Shaping a nanobody against a HEPN domain protein

The target is a HEPN domain-containing protein from Pseudomonadota: MGMIDRAEMADQYFRAANLLINRIDQQEVADYEVAYPVLFLYRHALELVMKCILGGGSHHRLDALAGDLVTFVKQQHDQVVPAWIIKRLHELAKIDPTSEAFRYGEDKYQGKGNGRSGIPPETYVRVSELRDELNSLYRALRRALIIQQGGRPDTPHPV

The starting binder is a 126-residue nanobody: QVQLVESGGGLVQAGGSLRLSCAASGRLLFVPAMGWFRQAQGKEREFVATIRFSDGSTYYTNSVKGRFTISRDDATNTVYLQMNSLKPEDTAIYYCAARSSVSPRSGSGGGGGGYWGQGTQVTVSS

This is the structural model for those sequences.
Amino acid sequence: MGMIDRAEMADQYFRAANLLINRIDQQEVADYEVAYPVLFLYRHALELVMKCILGGGSHHRLDALAGDLVTFVKQQHDQVVPAWIIKRLHELAKIDPTSEAFRYGEDKYQGKGNGRSGIPPETYVRVSELRDELNSLYRALRRALIIQQGGRPDTPHPV
Amino acid sequence: QVQLVESGGGLVQAGGSLRLSCAASGRLLFVPAMGWFRQAQGKEREFVATIRFSDGSTYYTNSVKGRFTISRDDATNTVYLQMNSLKPEDTAIYYCAARSSVSPRSGSGGGGGGYWGQGTQVTVSS
């Protein structure tokens, strides 16, 4: 039995993230209980799939990999990377699951003032609200890898 | 290497309908933002409609809102423009564009990198 390749590993992290999201949707866990692990799994899946497209790489930051992707796709394929992909990778690169930067809408939160609650809802990233964007991003990159490897545009996604 | 191929243009009476399609030939790694521009004789090329493949959001120039509908098929990298209630003022060469982004500001296909079709004539008679 051979080793799991990097693309298959990326798919495993992506599946795991979506399984956790499904439990949030089914109200079996709260978003805040698993938000950091979910974001870690998505970020790692994205890192791995981009490294597959690039044929390697030493970067772990999604914004650095996005730059490499733009250069690679232009130089190797004379094609463009859609702006929405680059924008999402940069936005995700700014999210640190261990930091207060996780608080989307900090300006809304700072307007609430009194500090009596230890954990207002706006303090946490709502990963369930990001699901469609993260899934679209991963699937777009995974499709690009399939095509680069000689697959057809309508080849079913493994995930 | 990658070419956009438009089809569906032609001659139609005012009030009629046409459906344009645009398919990308070649192996696109990424489905780009796709849209339609048009150029009437003696005028500048103008933006008509765009669809973003990430979320399916659409945007139309004011003169076609409510009459034209853009749609897509992700599996085939094909975009369609359904044109209803056509007017003589809609007479133009219609161009498909595929680029990193498509918007009114990207207009005449400046330096953003992308692909253009050769155009298809739409003629609306009164």

The site spans several target helices, the loop from Asp78 to Pro82, and a tail running to His157. At the outset, the binder's CDR1 loop lays Leu29 and Phe30 against a largely hydrophobic patch, while CDR2 and CDR3 sit near target Ala83 and Trp84. Numbering is sequential along each chain, with no antibody scheme.

All structures here are predictions, and the verdicts on binding are computed from them rather than measured. Each mutant is compared with the template, the best design so far. Substitutions are always in the binder.

What happens with serine in place of Leu29, tryptophan for Ser100, methionine for Gly114 and isoleucine for Tyr115? Leu29 rests against target His77 and Ala144, Ser100 hydrogen-bonds to the backbone of target Val81 and Ala83, and the other two graze the loop around target Val80.

Result: This mutant is predicted to bind far worse, with no reliable placement on the target. Lost hydrophobic contact at 29 or crowding at 100 could be responsible.

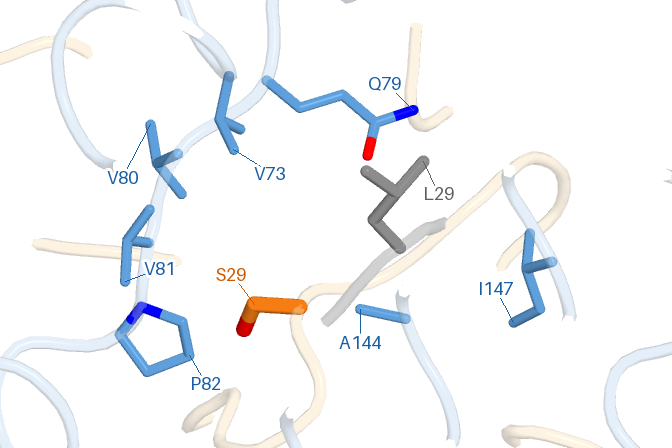
Serine in place of Leu29, overlaid on the template's pose near target Gln79, Ala144 and Ile147, with the old side chain gray, the new one orange and target residues blue. Only one of the repeated predictions is pictured each time, with dashes for its possible hydrogen bonds; the text goes by what most predictions agree on, which may be fewer bonds.

How about tryptophan in place of Phe53 and aspartate for Gly112? Neither original residue holds a steady contact.

Result: The pair is predicted to bind better and becomes the template. Trp53 lies against target Trp84, while Asp112 only brushes target Val80. The larger aromatic ring plausibly adds buried surface, though neither substitution is tested alone.

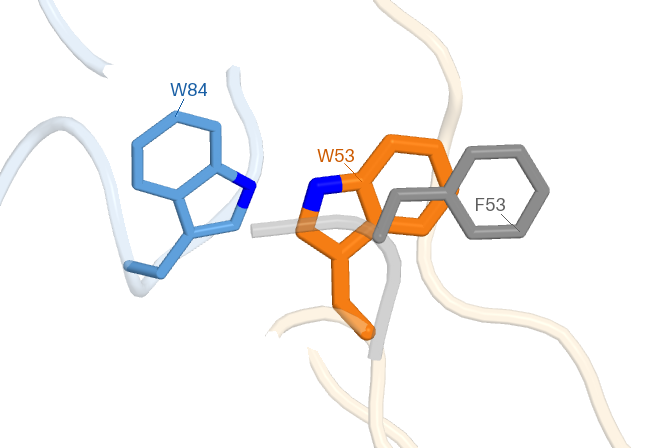
Tryptophan in place of Phe53, with target Trp84.

What if aspartate replaces Phe30, tyrosine Trp53, glutamate Ser54 and methionine Gly114? Phe30 nestles among target Leu69, Val81, Pro82, Ile85, Leu141 and Ala144, and Trp53 meets target Trp84. Ser54 and Gly114 skim target Arg88 and Val80, respectively.

Result: Predicted binding is far worse, and no trustworthy pose emerges. Burying a charge in Phe30's oily pocket is the leading suspect among the four.

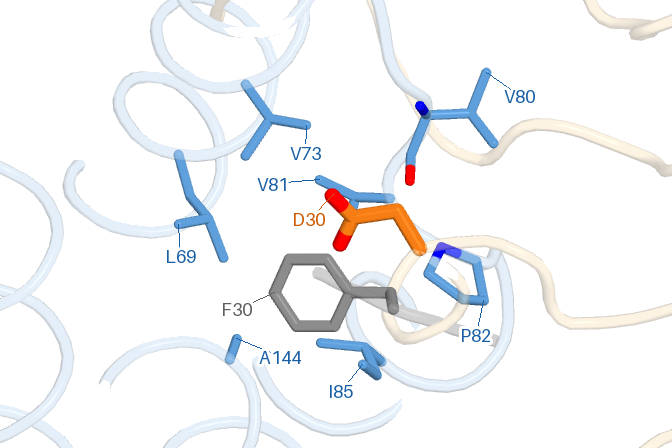
Aspartate in place of Phe30, overlaid on the template's pose among target Val81, Pro82, Ile85 and Ala144.

What comes of isoleucine in place of Pro32, glycine for Ser101, leucine for Gly110 and glycine for Asp112? Pro32 lightly touches target Val80 and Pro82, Ser101 grazes target Ala83, and Asp112 brushes target Val80. Gly110 has no regular partner.

Result: The set is predicted to destabilize the complex greatly. Ile32 settles against target Pro82, but the binder shifts. Trp53 leaves target Trp84, and Arg27 and Ser100 each lose a hydrogen bond, which probably outweighs the gain.

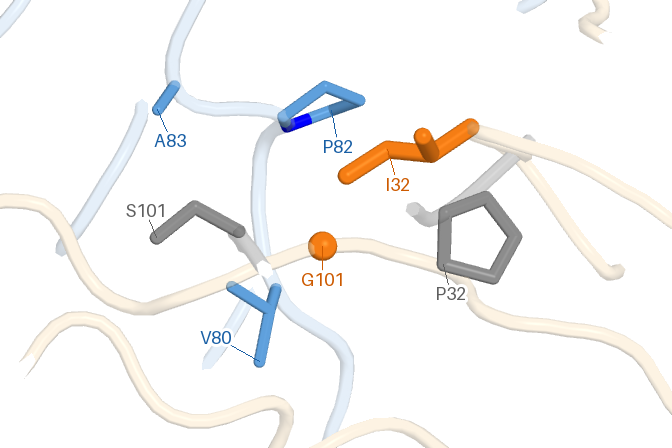
Isoleucine in place of Pro32 and glycine in place of Ser101, with target Val80, Pro82 and Ala83.

What about aspartate alone in place of Pro32, at the edge of target Val80 and Pro82?

Result: It is predicted to bind worse. Asp32 finds no partner, and the binder moves, taking Trp53 from target Trp84 to Pro153. The same two hydrogen bonds disappear, and binder Asp74 approaches the like-charged target Asp154. The new charge seems to earn nothing in this pose.

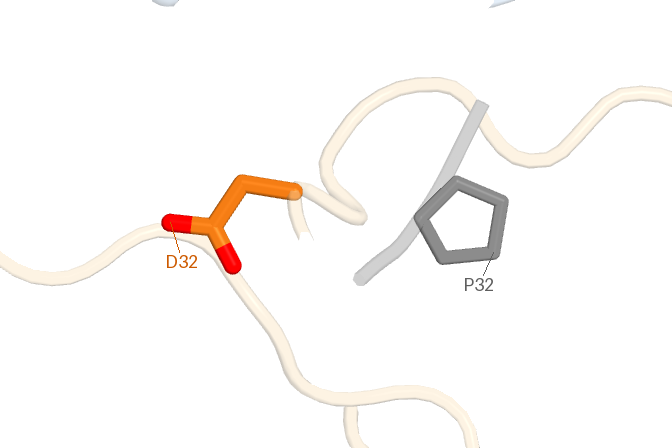
Aspartate in place of Pro32, with the template overlaid on the mutant's pose and no target residue close enough to draw.

How does the binder take glycine in place of Ser101 and proline for Val102? Ser101 just reaches target Ala83, and Val102 has no lasting contact.

Result: The mutant is predicted to bind much worse. Both new residues merely skim target Ala83, while binder Ser100 and Tyr115 lose hydrogen bonds to the target loop. Flexible glycine beside rigid proline may reshape CDR3.

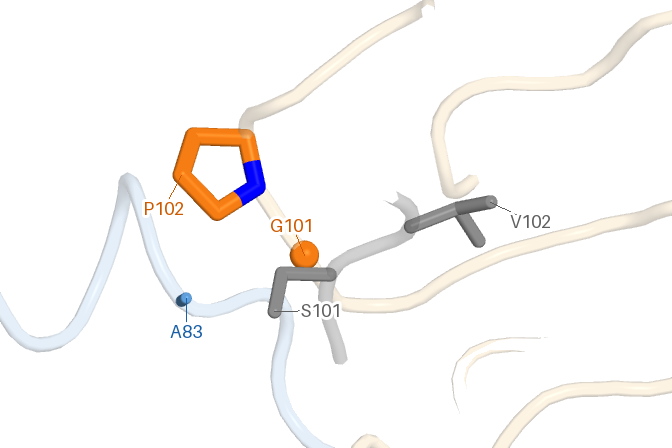
Glycine in place of Ser101 and proline in place of Val102, with target Ala83.

And proline by itself in place of the unengaged Val102?

Result: Binding is predicted to be worse, though less severely, suggesting that Gly101 adds to the previous loss. Pro102 makes no steady contact, and binder Tyr115 gains a hydrogen bond to target Val80. These contacts do not explain the decline.

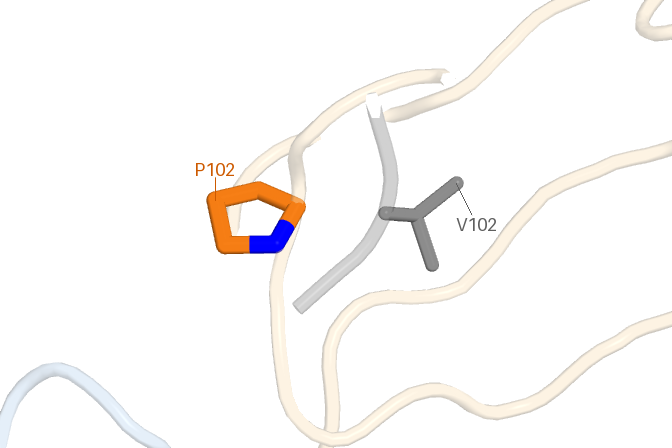
Proline in place of Val102, with no target residue close enough to draw.

What if aspartate in place of Pro32 and proline for Val102 come together, with isoleucine for Arg99 and proline for Gly109? Pro32 and Arg99 both graze target Val80, while Val102 and Gly109 lack steady partners.

Result: The combination is predicted to stabilize the complex, and all four substitutions enter the template. The binder shifts, and Asp32 now forms a salt bridge with target Arg143, which also hydrogen-bonds to the backbone of binder Val31. Pro102 lies against target Trp84, and Trp53 moves to target Pro153. Ile99 and Pro109 make no regular contact. Two substitutions that each hurt alone apparently find partners in this new arrangement.

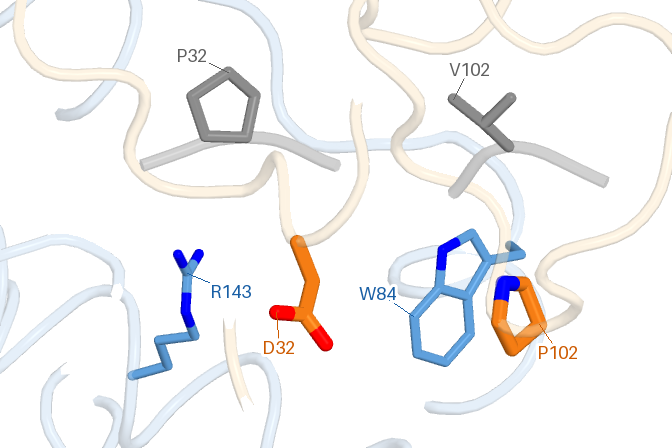
Aspartate in place of Pro32 and proline in place of Val102, with target Trp84 and Arg143 and the earlier binder overlaid on the mutant's pose.

What follows from phenylalanine in place of Leu28, methionine for Asp32, alanine for Ser100 and leucine for Gly113? Asp32 pairs with target Arg143, and Ser100 contacts target Pro82 and Trp84. Leu28 and Gly113 sit lightly near target Gln79 and Val80, respectively.

Result: This mutant is predicted to bind worse. Ala100 keeps serine's contacts, and Phe28 and Leu113 add little. Neutral Met32 cannot form the salt bridge, a likely cost.

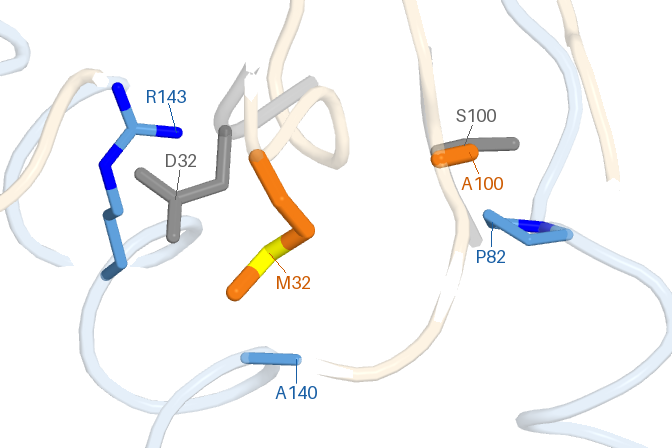
Alanine in place of Ser100 and methionine in place of Asp32, with target Pro82, Ala140 and Arg143.

How do alanine in place of Arg27, glycine for Leu28, arginine for Leu29 and threonine for Ser101 fare? Arg27 hydrogen-bonds to the backbone of target Ile147, Gly150 and Gly151. Leu29 packs among target His77, Ala144, Ile147 and Gln148. Leu28 brushes target Gln79, and Ser101 target Trp84.

Result: A large drop in binding is predicted. Ala27 retains only its backbone bond to target Gln79. Arg29 makes new hydrogen bonds but gives up target Ala144 and Gln148. Stripping contacts from this stretch of CDR1 probably costs more than those bonds repay.

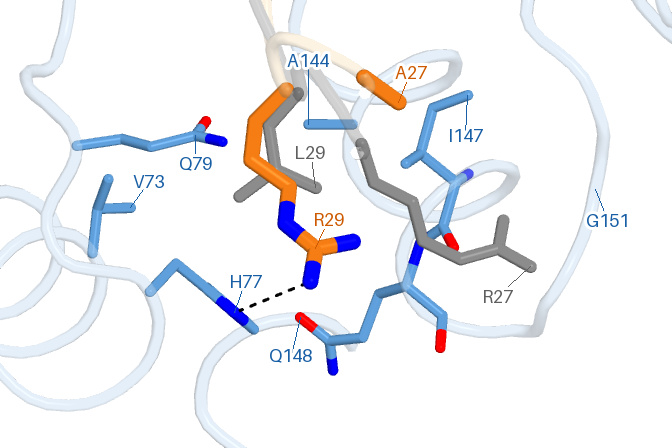
Arginine in place of Leu29 and alanine in place of Arg27, with target His77, Gln79, Ala144 and Ile147.

What happens when valine returns in place of Pro102, which rests on target Trp84?

Result: The reversal is predicted to destabilize the complex. Val102 hardly reaches Trp84, and the backbone hydrogen bond to that target residue passes from binder Ser100 to Ser101. Proline appears useful once the pose puts its ring against the tryptophan.

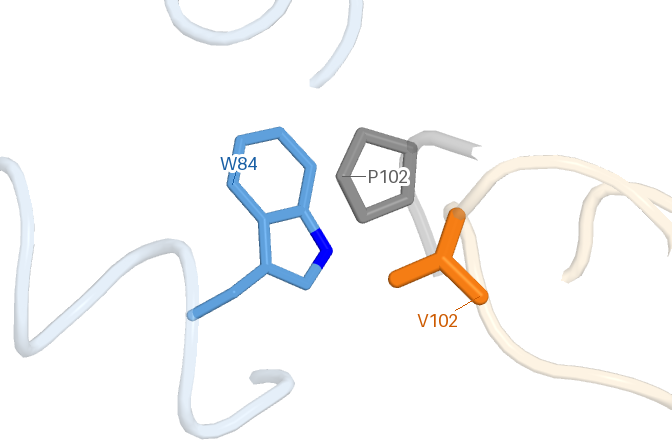
Valine in place of Pro102, with target Trp84.

What of methionine in place of Phe30 and lysine for Trp53? Phe30 fills the pocket of target Val73, Val81, Pro82, Ile85 and Ala144, and Trp53 covers target Pro153.

Result: The pair is predicted to bind far worse. Met30 reaches most of the same pocket, while Lys53 only skims target Pro153 and the like-charged Arg143. Losing either rigid aromatic surface could be to blame.

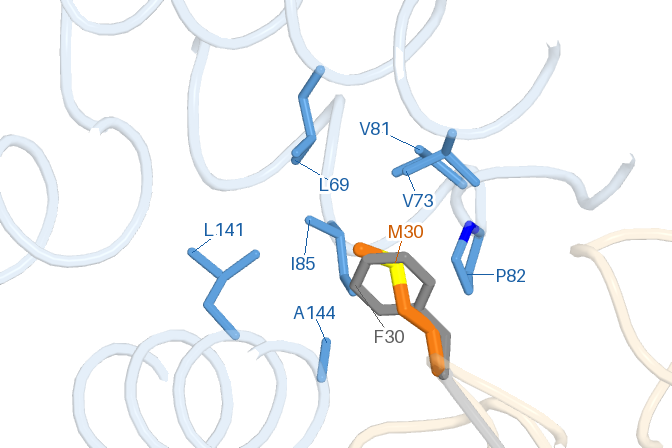
Methionine in place of Phe30, with target Val73, Val81, Pro82, Ile85 and Ala144.

Does anything change with threonine in place of Arg105, a CDR3 residue without a steady contact?

Result: This mutant is predicted to bind better and becomes the template. Thr105 has no regular partner either, so contacts leave the gain unexplained.

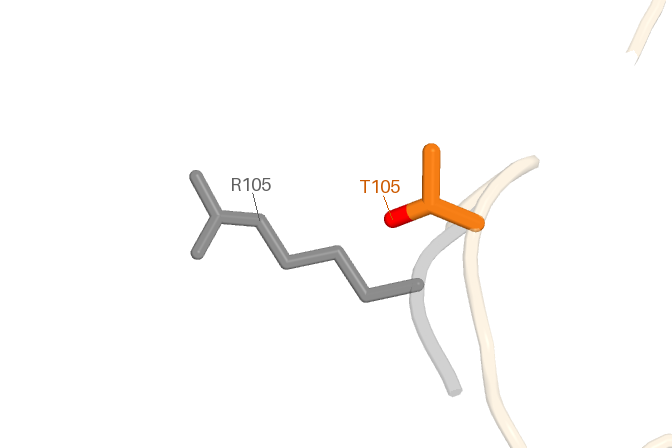
Threonine in place of Arg105, with no target residue close enough to draw.

How does serine do in place of Asp32, the partner of target Arg143?

Result: Predicted binding is worse. Ser32 holds no steady contact. With nothing else substituted, this supports the salt bridge as a contributor in the current pose.

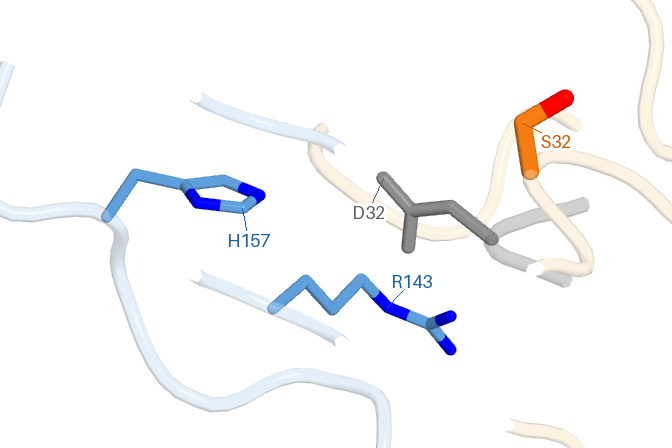
Serine in place of Asp32, with target Arg143 and His157.

What about phenylalanine in place of both Trp53 and Gly113? Trp53 lies on target Pro153, and Gly113 just touches target Val80.

Result: The two are predicted to destabilize the complex. Phe53 still meets target Pro153 and Phe113 finds no partner, but binder Asp32 loses its salt bridge. Either substitution may disturb that pairing indirectly.

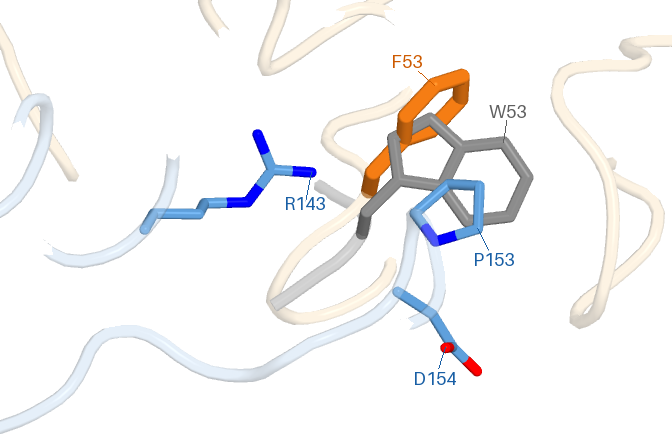
Phenylalanine in place of Trp53, with target Arg143, Pro153 and Asp154.

The best design overall is the Thr105 mutant, which also carries Asp32, Trp53, Ile99, Pro102, Pro109 and Asp112. It has a confidently modelled interface and is predicted to bind far better than the start: QVQLVESGGGLVQAGGSLRLSCAASGRLLFVDAMGWFRQAQGKEREFVATIRWSDGSTYYTNSVKGRFTISRDDATNTVYLQMNSLKPEDTAIYYCAAISSPSPTSGSPGGDGGYWGQGTQVTVSS

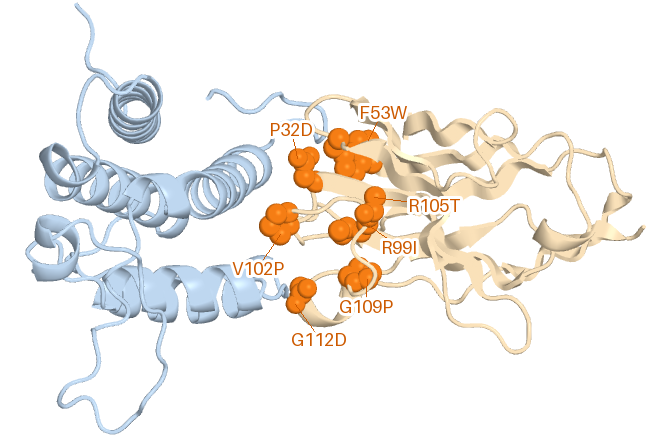
The final complex, with the target pale blue, the binder pale orange and side chains that differ from the start as orange spheres.

The predictions favor a hydrophobic core in CDR1, with binder Leu29 against target His77 and Ala144, and Phe30 in the pocket around target Val81 and Ile85. Backbone hydrogen bonds from binder positions 27 and 29 hold target Gln79. Around this core, they favor aspartate at 32 facing target Arg143, tryptophan at 53 on target Pro153, a small residue at 100 beside target Pro82, and proline at 102 on target Trp84. Asp32 and Pro102 help only in a pose that brings them to their partners.

The predictions discourage polar or charged residues at 29 and 30, lysine at 53, glycine at 101, and bulk at 100, 113 or 114, although each of these appears only alongside other substitutions.